# Reading a nanobody interface on a DUF6894 protein

An arginine stands out in this binding site. It sits on a strand of the target, a DUF6894 domain-containing protein from Hyphomicrobiales, and side chains from two loops of a nanobody gather around it. None of the binders described here has been made or assayed, so all structures and binding effects are predictions.

Target sequence: MPRYFFDTDDGSEPLIDFQGRDLPDDAAAQWFGLDTLPDMARDKIAAGDHRTFGVVIRNMEQVVIYAATLALMGGWRNHQSPRTHAEHATD

Starting nanobody: QVQLQESGGGLVQPGGSLRLSCAASGFTSSRRLMGWFRQAPGKEREFVAASYWGYDSTNYADSVKGRFTISTDNAKNTVYLQMNSLNSGDTAVYYCAAGPAYIFGYIDESSYDYWGQGTQVTVSS

Computed backbone of the complex, before any changes:
């Protein structure tokens, strides 16, 4: 079973995948990365107004076979930013 | 409430086989990282096997490749570890663990949010 490497960016810092994981083929790897990207975003999106979530998939020859990015750009309109009620994603 | 419960541990002879089960409840999705870890007396807990449930991906520590098989049963919401050709080095408490499927560092314990209580496996002559 081929091995694939999933480098991720959750909006804070990139994480290089040195371990890899076995998947049936390129299509399965692409689906895995694409299907999990929204879950990563959902768990991390409350950490800020400008977030980019990404995955880059490499095969065993270290060739990028697929990459995907989600971008959030939020901002208040005609108001001051909220001060604090307890920051959403802190901890 | 997420809960993981291991079962199937016991005493077995060298060269024998054993099948561990991890019953999972309280998850909202069948798509998750599931792992097996083990801890021998006086040693650090170590990675054994992982499955990205829902994505057809299984991964093993080098020391168990070819002998152990991780599998899943969606109808029973259960993860299994089939252990064959057991030797004294496999004696340990075995733990089931779960984490998000987007966590790709399956070897690291920090990738897993939920842990079972462990089940003892003893291989003795």
């Amino acid at each position: 079973m081929p091995r694939y490497f999933f480098d991720t960016d959750d909006g804070s810092e990139p994480l290089i995948d040195f371990q890899g994981r076995d998947l049936p083929d390129d299509a399965a790897a692409q689906w895995f990365g694409l299907d999990t990207l929204p879950d990563m975003a959902r768990d991390k999106i409350a950490a800020g107004d400008h977030r980019t979530f990404g995955v880059v998939i490499r095969n065993m020859e270290q060739v990028v076979i697929y990459a995907a990015t989600l971008a959030l750009m939020g901002g208040w309109r005609n108001h001051q930013s909220p001060r604090t009620h307890a920051e959403h994603a802190t901890d | 409430q997420v809960q993981l419960q291991e079962s199937g541990g016991g005493l077995v002879q060298p060269g024998g086989s054993l099948r561990l089960s991890c019953a999972a409840s309280g998850f909202t999705s069948s798509r998750r990282l599931m792992g097996w870890f083990r801890q021998a007396p006086g040693k650090e807990r170590e990675f054994v096997a992982a499955s990205y449930w829902g994505y057809d991906s299984t991964n093993y520590a080098d020391s168990v490749k070819g002998r152990f098989t991780i599998s899943t049963d969606n109808a029973k919401n259960t993860v299994y570890l089939q252990m064959n050709s057991l030797n004294s080095g496999d004696t340990a408490v075995y733990y089931c663990a779960a984490g998000p499927a987007y966590i790709f560092g399956y070897i690291d314990e920090s990738s897993y949010d939920y842990w079972g209580q462990g089940t003892q496996v003893t291989v003795s002559s």

Numbering runs sequentially along each chain, without an antibody scheme. The arginine is target R21, and binder Y52 and N59 from CDR2 rest against it, as do F104 and Y106 from CDR3. Nearby runs a target helix bearing F32, D35, T36, D39, M40 and D43. Binder Y55 and Y102 lie along it, and R31 of CDR1 forms a salt bridge with target D35.

Each candidate is made from the best design so far, called the working design, and is compared with it.

## CDR2 between strand and helix

We begin with N to W at position 59. The predicted grip on the target loosens sharply. The asparagine packs against target R21 and hydrogen-bonds to the backbone of D22, whereas the tryptophan variant has no reliable placement. A bulky indole probably cannot reproduce a bond made by a small amide so close to the target's main chain.

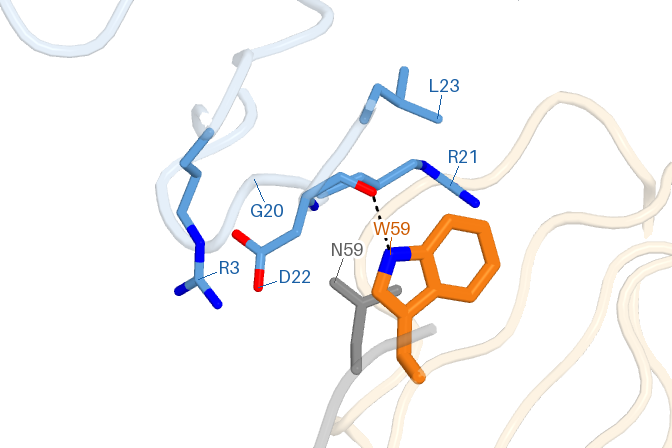
N to W at position 59 near target R21, D22 and L23, with the old side chain gray, the new one orange and target residues blue. Here and below, any dashes link polar atoms that lie close in one sampled model; the text counts only contacts that most of the models share.

Taken on its own, Y to L at position 52 appears to strongly disfavor predicted binding. The tyrosine lies against target R21 and F32, and with leucine the pose becomes uncertain. A flat ring suits both an arginine and another aromatic ring, and a shorter, branched side chain may fail to span them.

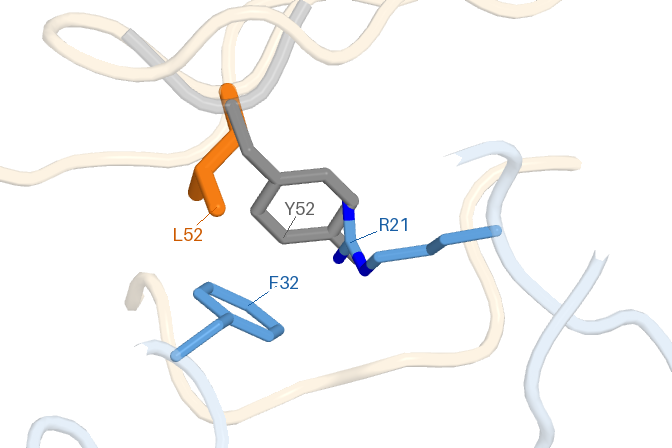
Y to L at position 52, with target R21 and F32.

With Y to E at position 55 and D to N at position 108, the binder is expected to bind far less readily. Y55 covers target F32, D35 and T36 and hydrogen-bonds to D35, while D108 in CDR3 has no lasting contact. The new complex cannot be modelled with confidence. Replacing a ring with a negative charge beside target D35 is the likelier cause, though the two mutations are not separated.

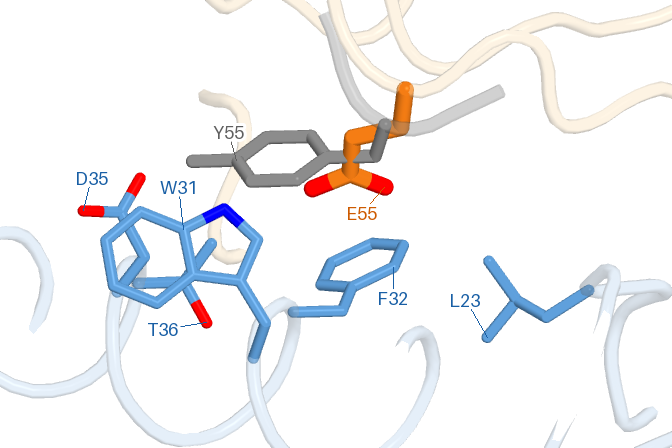
Y to E at position 55, laid onto the earlier design's pose, with target F32, D35 and T36.

## CDR3 tyrosines and the CDR2 edge

The next candidate combines Y to Q at position 102, G to N at position 105 and Y to R at position 106. My guess from the prediction is that this greatly weakens binding. Y102 lies across target T36, D39, M40 and D43, hydrogen-bonding to D43, and G105 only grazes target Q19. Y106 packs against target Q19 and R21 and hydrogen-bonds to R3, to the G20 backbone and, through its own backbone, to Q19. No dependable pose emerges, and any of the mutations could contribute.

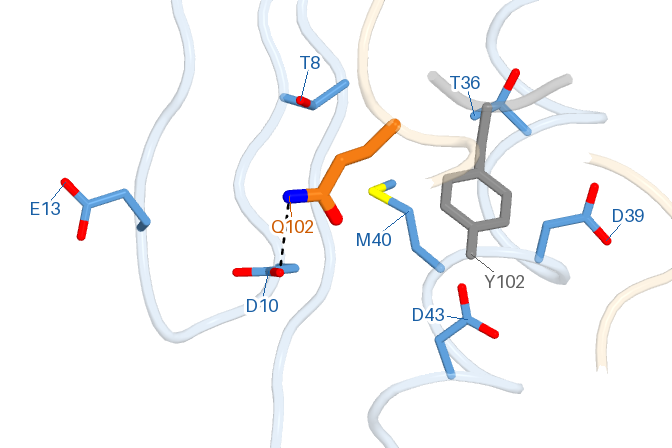
Y to Q at position 102, with target T36, D39, M40 and D43.

The variant with D to F at position 56 and Y to S at position 106 seems, as modelled, to bind much less strongly than the working design. D56 of CDR2 rests on target P24, but where either new residue would sit is unresolved. Serine keeps a hydroxyl yet lacks the reach of tyrosine, so it may lose the bond to target R3. The large ring at 56 could also be at fault.

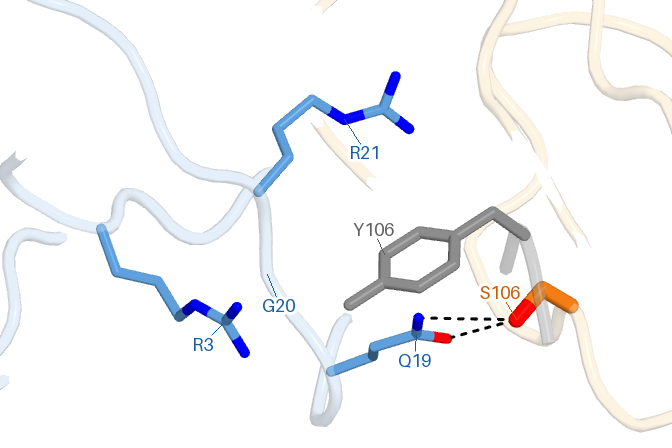
Y to S at position 106, with target R3, Q19, G20 and R21.

Placed in the working design, S to A at position 57 and Y to W at position 106 seem highly unfavorable to predicted binding. S57 touches target L23 and hydrogen-bonds to the D22 backbone. Both mutations remove a hydroxyl, and the candidate finds no convincing pose. Keeping an aromatic ring at 106 is not enough here, although the alanine may share the blame.

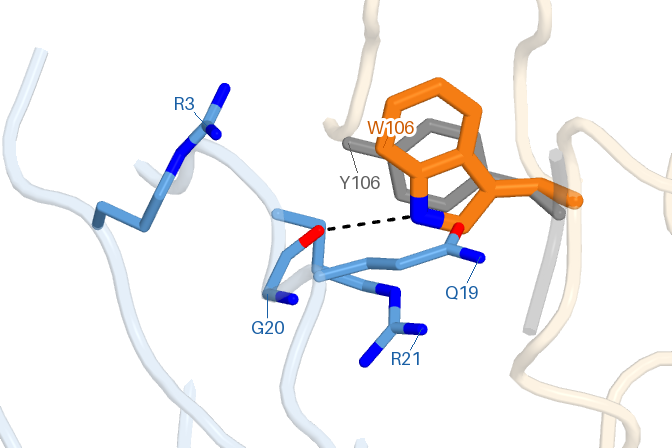
Y to W at position 106, with target R3, Q19, G20 and R21.

Now consider Y to L at position 102 alone. The computed grip loosens greatly. Tyrosine's contacts along the target helix give way to an ill-defined complex. Since this is a single mutation, we can infer that hydrophobicity alone does not satisfy the position, which probably needs the broad ring, the hydrogen bond to target D43, or both.

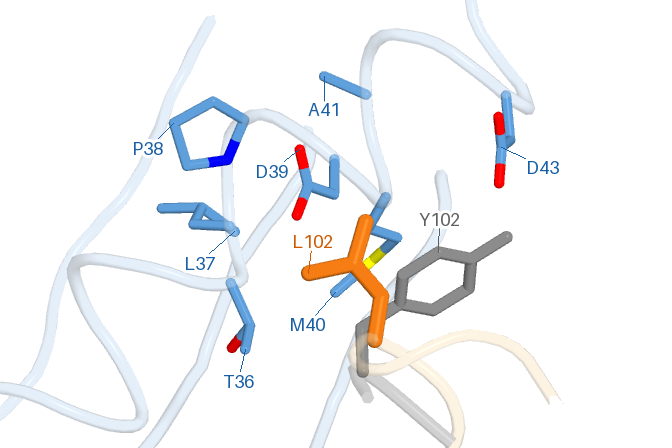
Y to L at position 102, laid onto the earlier design's pose, with target T36, D39, M40 and D43.

Given Y to H at position 55, Y to R at position 106 and I to Y at position 107, the binder is predicted to bind far less readily. The original residues meet the target helix, the R3 region and Q19, respectively, and their replacements cannot be placed reliably. Arginine at 106 would bring positive charge near target R3 and R21. Repulsion fits both candidates that carry it, but neither isolates it.

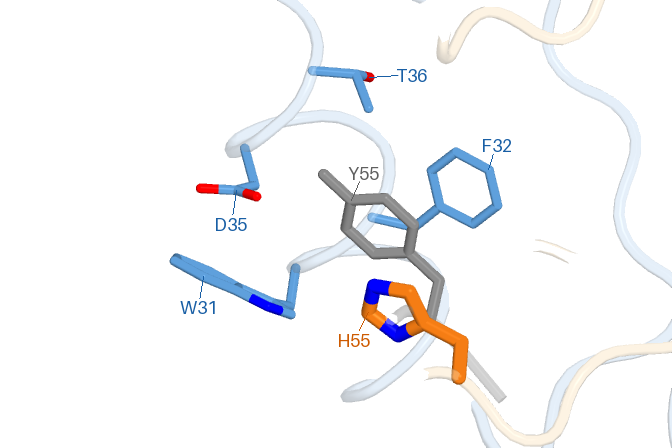
Y to H at position 55, laid onto the earlier design's pose, with target F32, D35 and T36.

## The Q19 loop and the surface around F6

Next comes I to S at position 107. My reading of the prediction is that it strengthens binding. Isoleucine simply leans on target Q19, whereas serine hydrogen-bonds to it. A glutamine offers both donor and acceptor groups, so a small polar partner plausibly suits it better than a hydrocarbon does. S107 joins the working design.

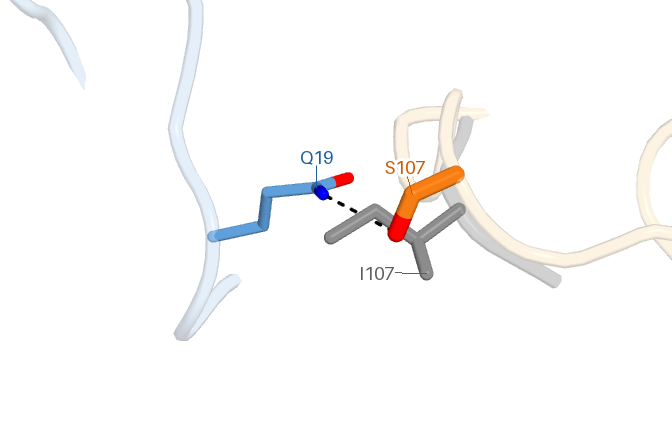
I to S at position 107, with target Q19.

The variant with A to I at position 101, F to M at position 104 and E to P at position 109 seems, by computation, to bind more strongly than the working design. A101 only brushes target F32 and T36, while I101 packs against D35 and T36. F104, which in the current working design rests on just target T8 and D17, becomes a methionine that also reaches F6, R21 and F32 and bonds to R21 through its backbone. Position 109 has no steady contact either way.

Elsewhere, binder Y102 picks up target T36 as Y55 lets it go, and Y106 regains its bond to the target G20 backbone. A larger residue at 101 and a flexible one at 104 may fill the interface better, but the credit belongs to the set. All three mutations are carried forward.

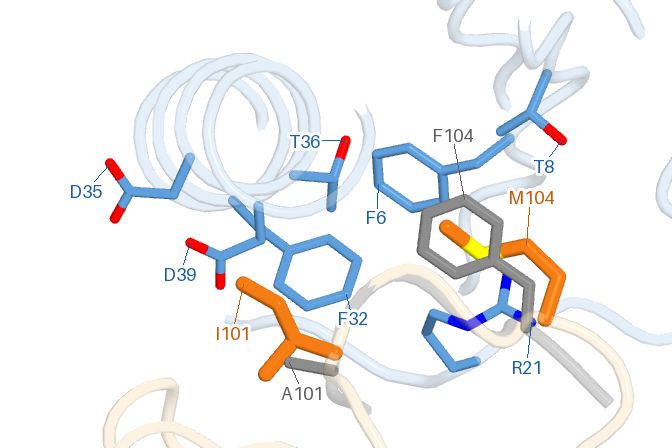
F to M at position 104 and A to I at position 101, with target F6, T8, R21, F32, D35 and T36.

## CDR2 beside P24 and R21

By itself, D to G at position 56 appears to disfavor binding in the model. Aspartate sits against target P24, while glycine makes only glancing contact with M1 and P24. Lost packing or a more flexible loop could account for the cost. The working design stays as it is.

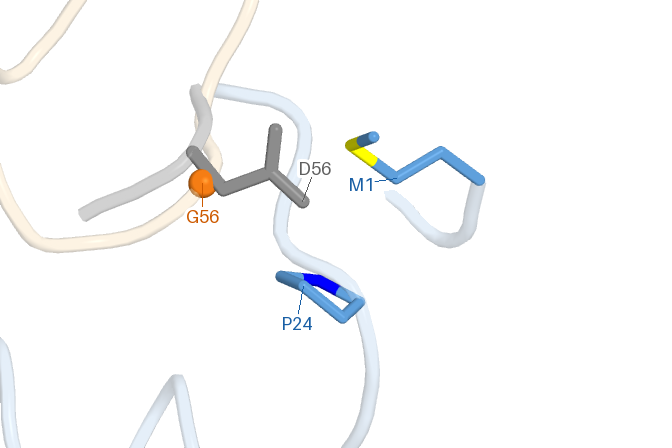
D to G at position 56, with target M1 and P24.

With Y to F at position 52, the binder is expected to bind much less readily. In the current working design Y52 hydrogen-bonds to target R21 as well as packing against R21 and F32, and phenylalanine keeps only the packing. Binder I101 gains contact with target F32, but M104 loses T8 and F32, and Y106 loses its bond to G20. Together with the leucine result, this suggests that the hydroxyl matters, perhaps by positioning the arginine that CDR3 also uses.

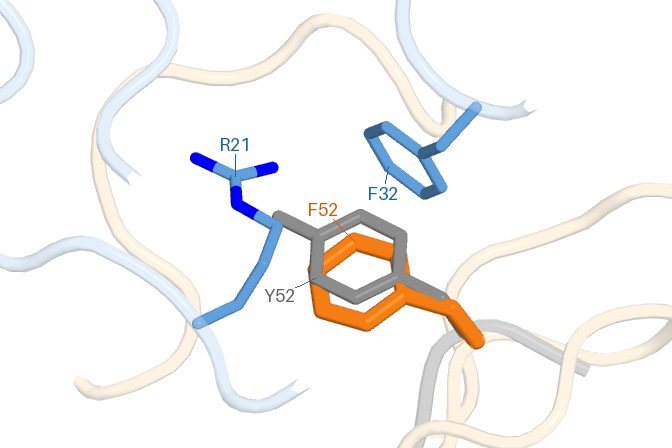
Y to F at position 52, with target R21 and F32.

Another candidate pairs D to G at position 56 with G to A at position 99. My guess, following the prediction, is that the pair strengthens binding. G56 again gives up packing against target P24, now just skimming M1 and D22, and position 99 in CDR3 makes no steady contact before or after. The contacts do not explain the gain. Because G56 alone is unfavorable, A99 makes the difference in this setting, possibly by stiffening the base of CDR3. Both mutations enter the working design.

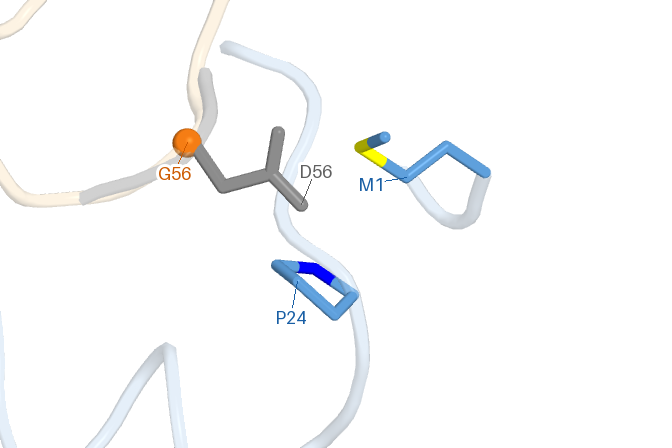
D to G at position 56, shown beside target M1 and P24.

## CDR3 across the helix and strands

Introduced into the working design, I to G at position 101 and M to F at position 104 seem very unfavorable to modelled binding. Glycine gives up isoleucine's packing against target D35 and T36 and scarcely reaches D39. Phenylalanine retains most of methionine's contacts, exchanging target D17 for T36. That points toward position 101, through lost packing or a looser loop, without clearing position 104.

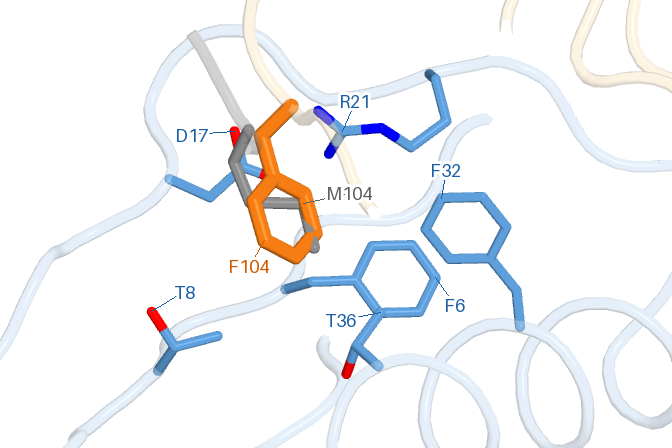
M to F at position 104, with target F6, T8, D17, R21, F32 and T36.

With Y to H at position 102 and M to L at position 104, the predicted grip slackens considerably. Histidine loses tyrosine's contact with target K44, but keeps the rest and adds hydrogen bonding to D39, which binder I101 now engages too. Leucine holds on to target F6 and R21 while losing T8, D17 and F32. The added hydrogen bonds apparently do not make up for the reduced packing, though we cannot say which mutation costs more.

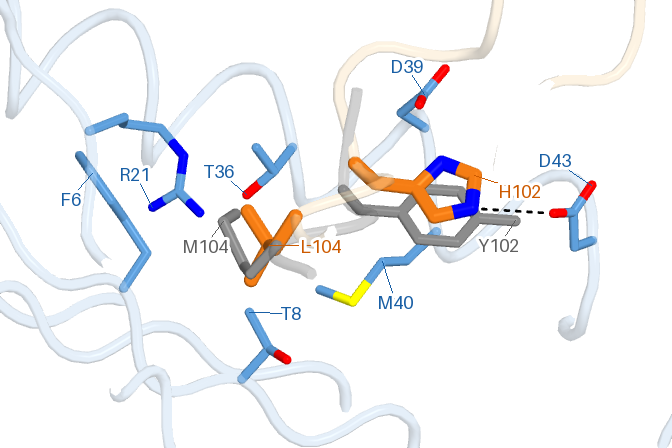
M to L at position 104 and Y to H at position 102, with target F6, T8, R21, D39 and D43.

Taken together, S to D at position 57 and Y to R at position 102 appear to weigh heavily against predicted binding. The serine's bond to the target D22 backbone and the tyrosine's helix contacts are replaced by no trustworthy arrangement. Arginine might look a good match for target D39 and D43, but target K44 is also close, and aspartate at 57 would approach the acidic D22. Either mutation could be responsible.

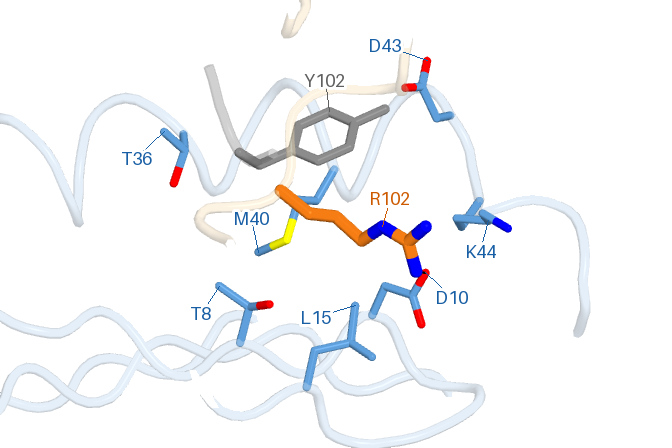
Y to R at position 102, with target T36, M40, D43 and K44.

Carrying Y to I at position 102, the binder is computed to bind far less readily. Tyrosine stretches from target T36 to K44, while the isoleucine variant settles into no clear pose. As with leucine, an aliphatic side chain seems unable to stand in for a long ring with a polar tip.

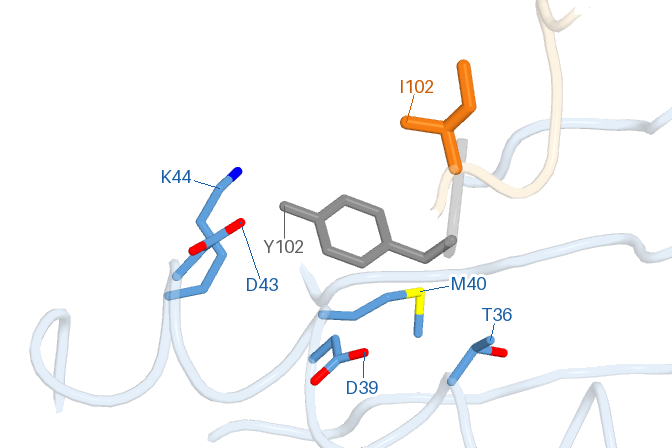
Y to I at position 102, with target T36, D39, M40, D43 and K44.

The variant with T to S at position 28, M to V at position 104 and S to D at position 107 seems, in the prediction, to bind much less strongly than the working design. Position 28 in CDR1 has no stable contact in either form, and D107 keeps the hydrogen bond to target Q19. Valine touches only target L15 and D17, abandoning F6, T8, R21 and F32. Binder I101 gains target F32, but Y106 loses its bond to G20. Valine's short reach is the most visible explanation, although the new charge at 107 may contribute.

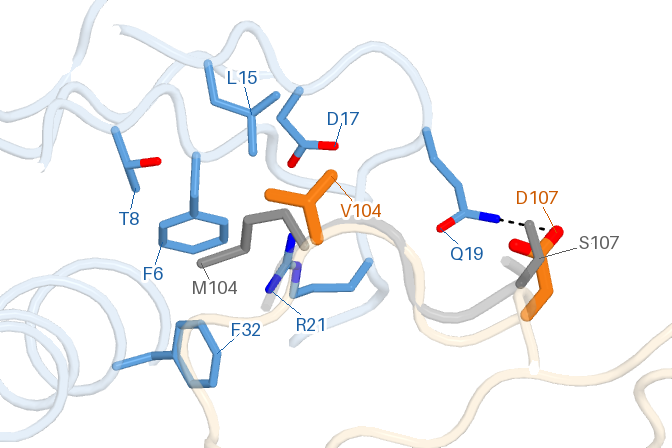
M to V at position 104 and S to D at position 107, with target F6, L15, D17, Q19 and R21.

## The whole interface

The best design overall carries D to G at position 56, G to A at 99, A to I at 101, F to M at 104, I to S at 107 and E to P at 109. It is predicted to bind far better than the starting nanobody, and its interface is modelled with confidence.

Final sequence: QVQLQESGGGLVQPGGSLRLSCAASGFTSSRRLMGWFRQAPGKEREFVAASYWGYGSTNYADSVKGRFTISTDNAKNTVYLQMNSLNSGDTAVYYCAAAPIYIMGYSDPSSYDYWGQGTQVTVSS

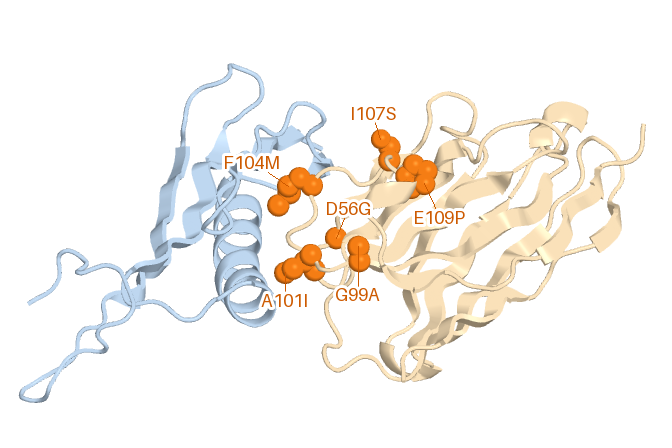
The final complex, with the target pale blue, the binder pale orange and side chains that differ from the start as orange spheres.

Along the target helix, the predictions favor tyrosine at binder position 102, where it can lie across the surface and bond to target D43. Binder I101 and Y55 add packing, and R31 pairs with target D35. Around target R21 and D22, they favor tyrosine at 52 and the compact amide of N59, supported by S57. A small hydrogen-bonding residue, serine, is preferred to isoleucine at 107, facing target Q19.

The case for a long, flexible methionine at 104 and for tyrosines at 55 and 106 is less direct, since it rests on combined mutations. Away from the contacts, alanine at 99 is favored, at least alongside G56.

The predictions argue against aliphatic replacements at 52 or 102, removing the hydroxyl at 52 and adding bulk at 59. More tentatively, they discourage glycine at 101, branched side chains at 104 and charges placed beside like charges on the target. What they favor overall is close packing by side chains that also supply well-placed hydrogen bonds.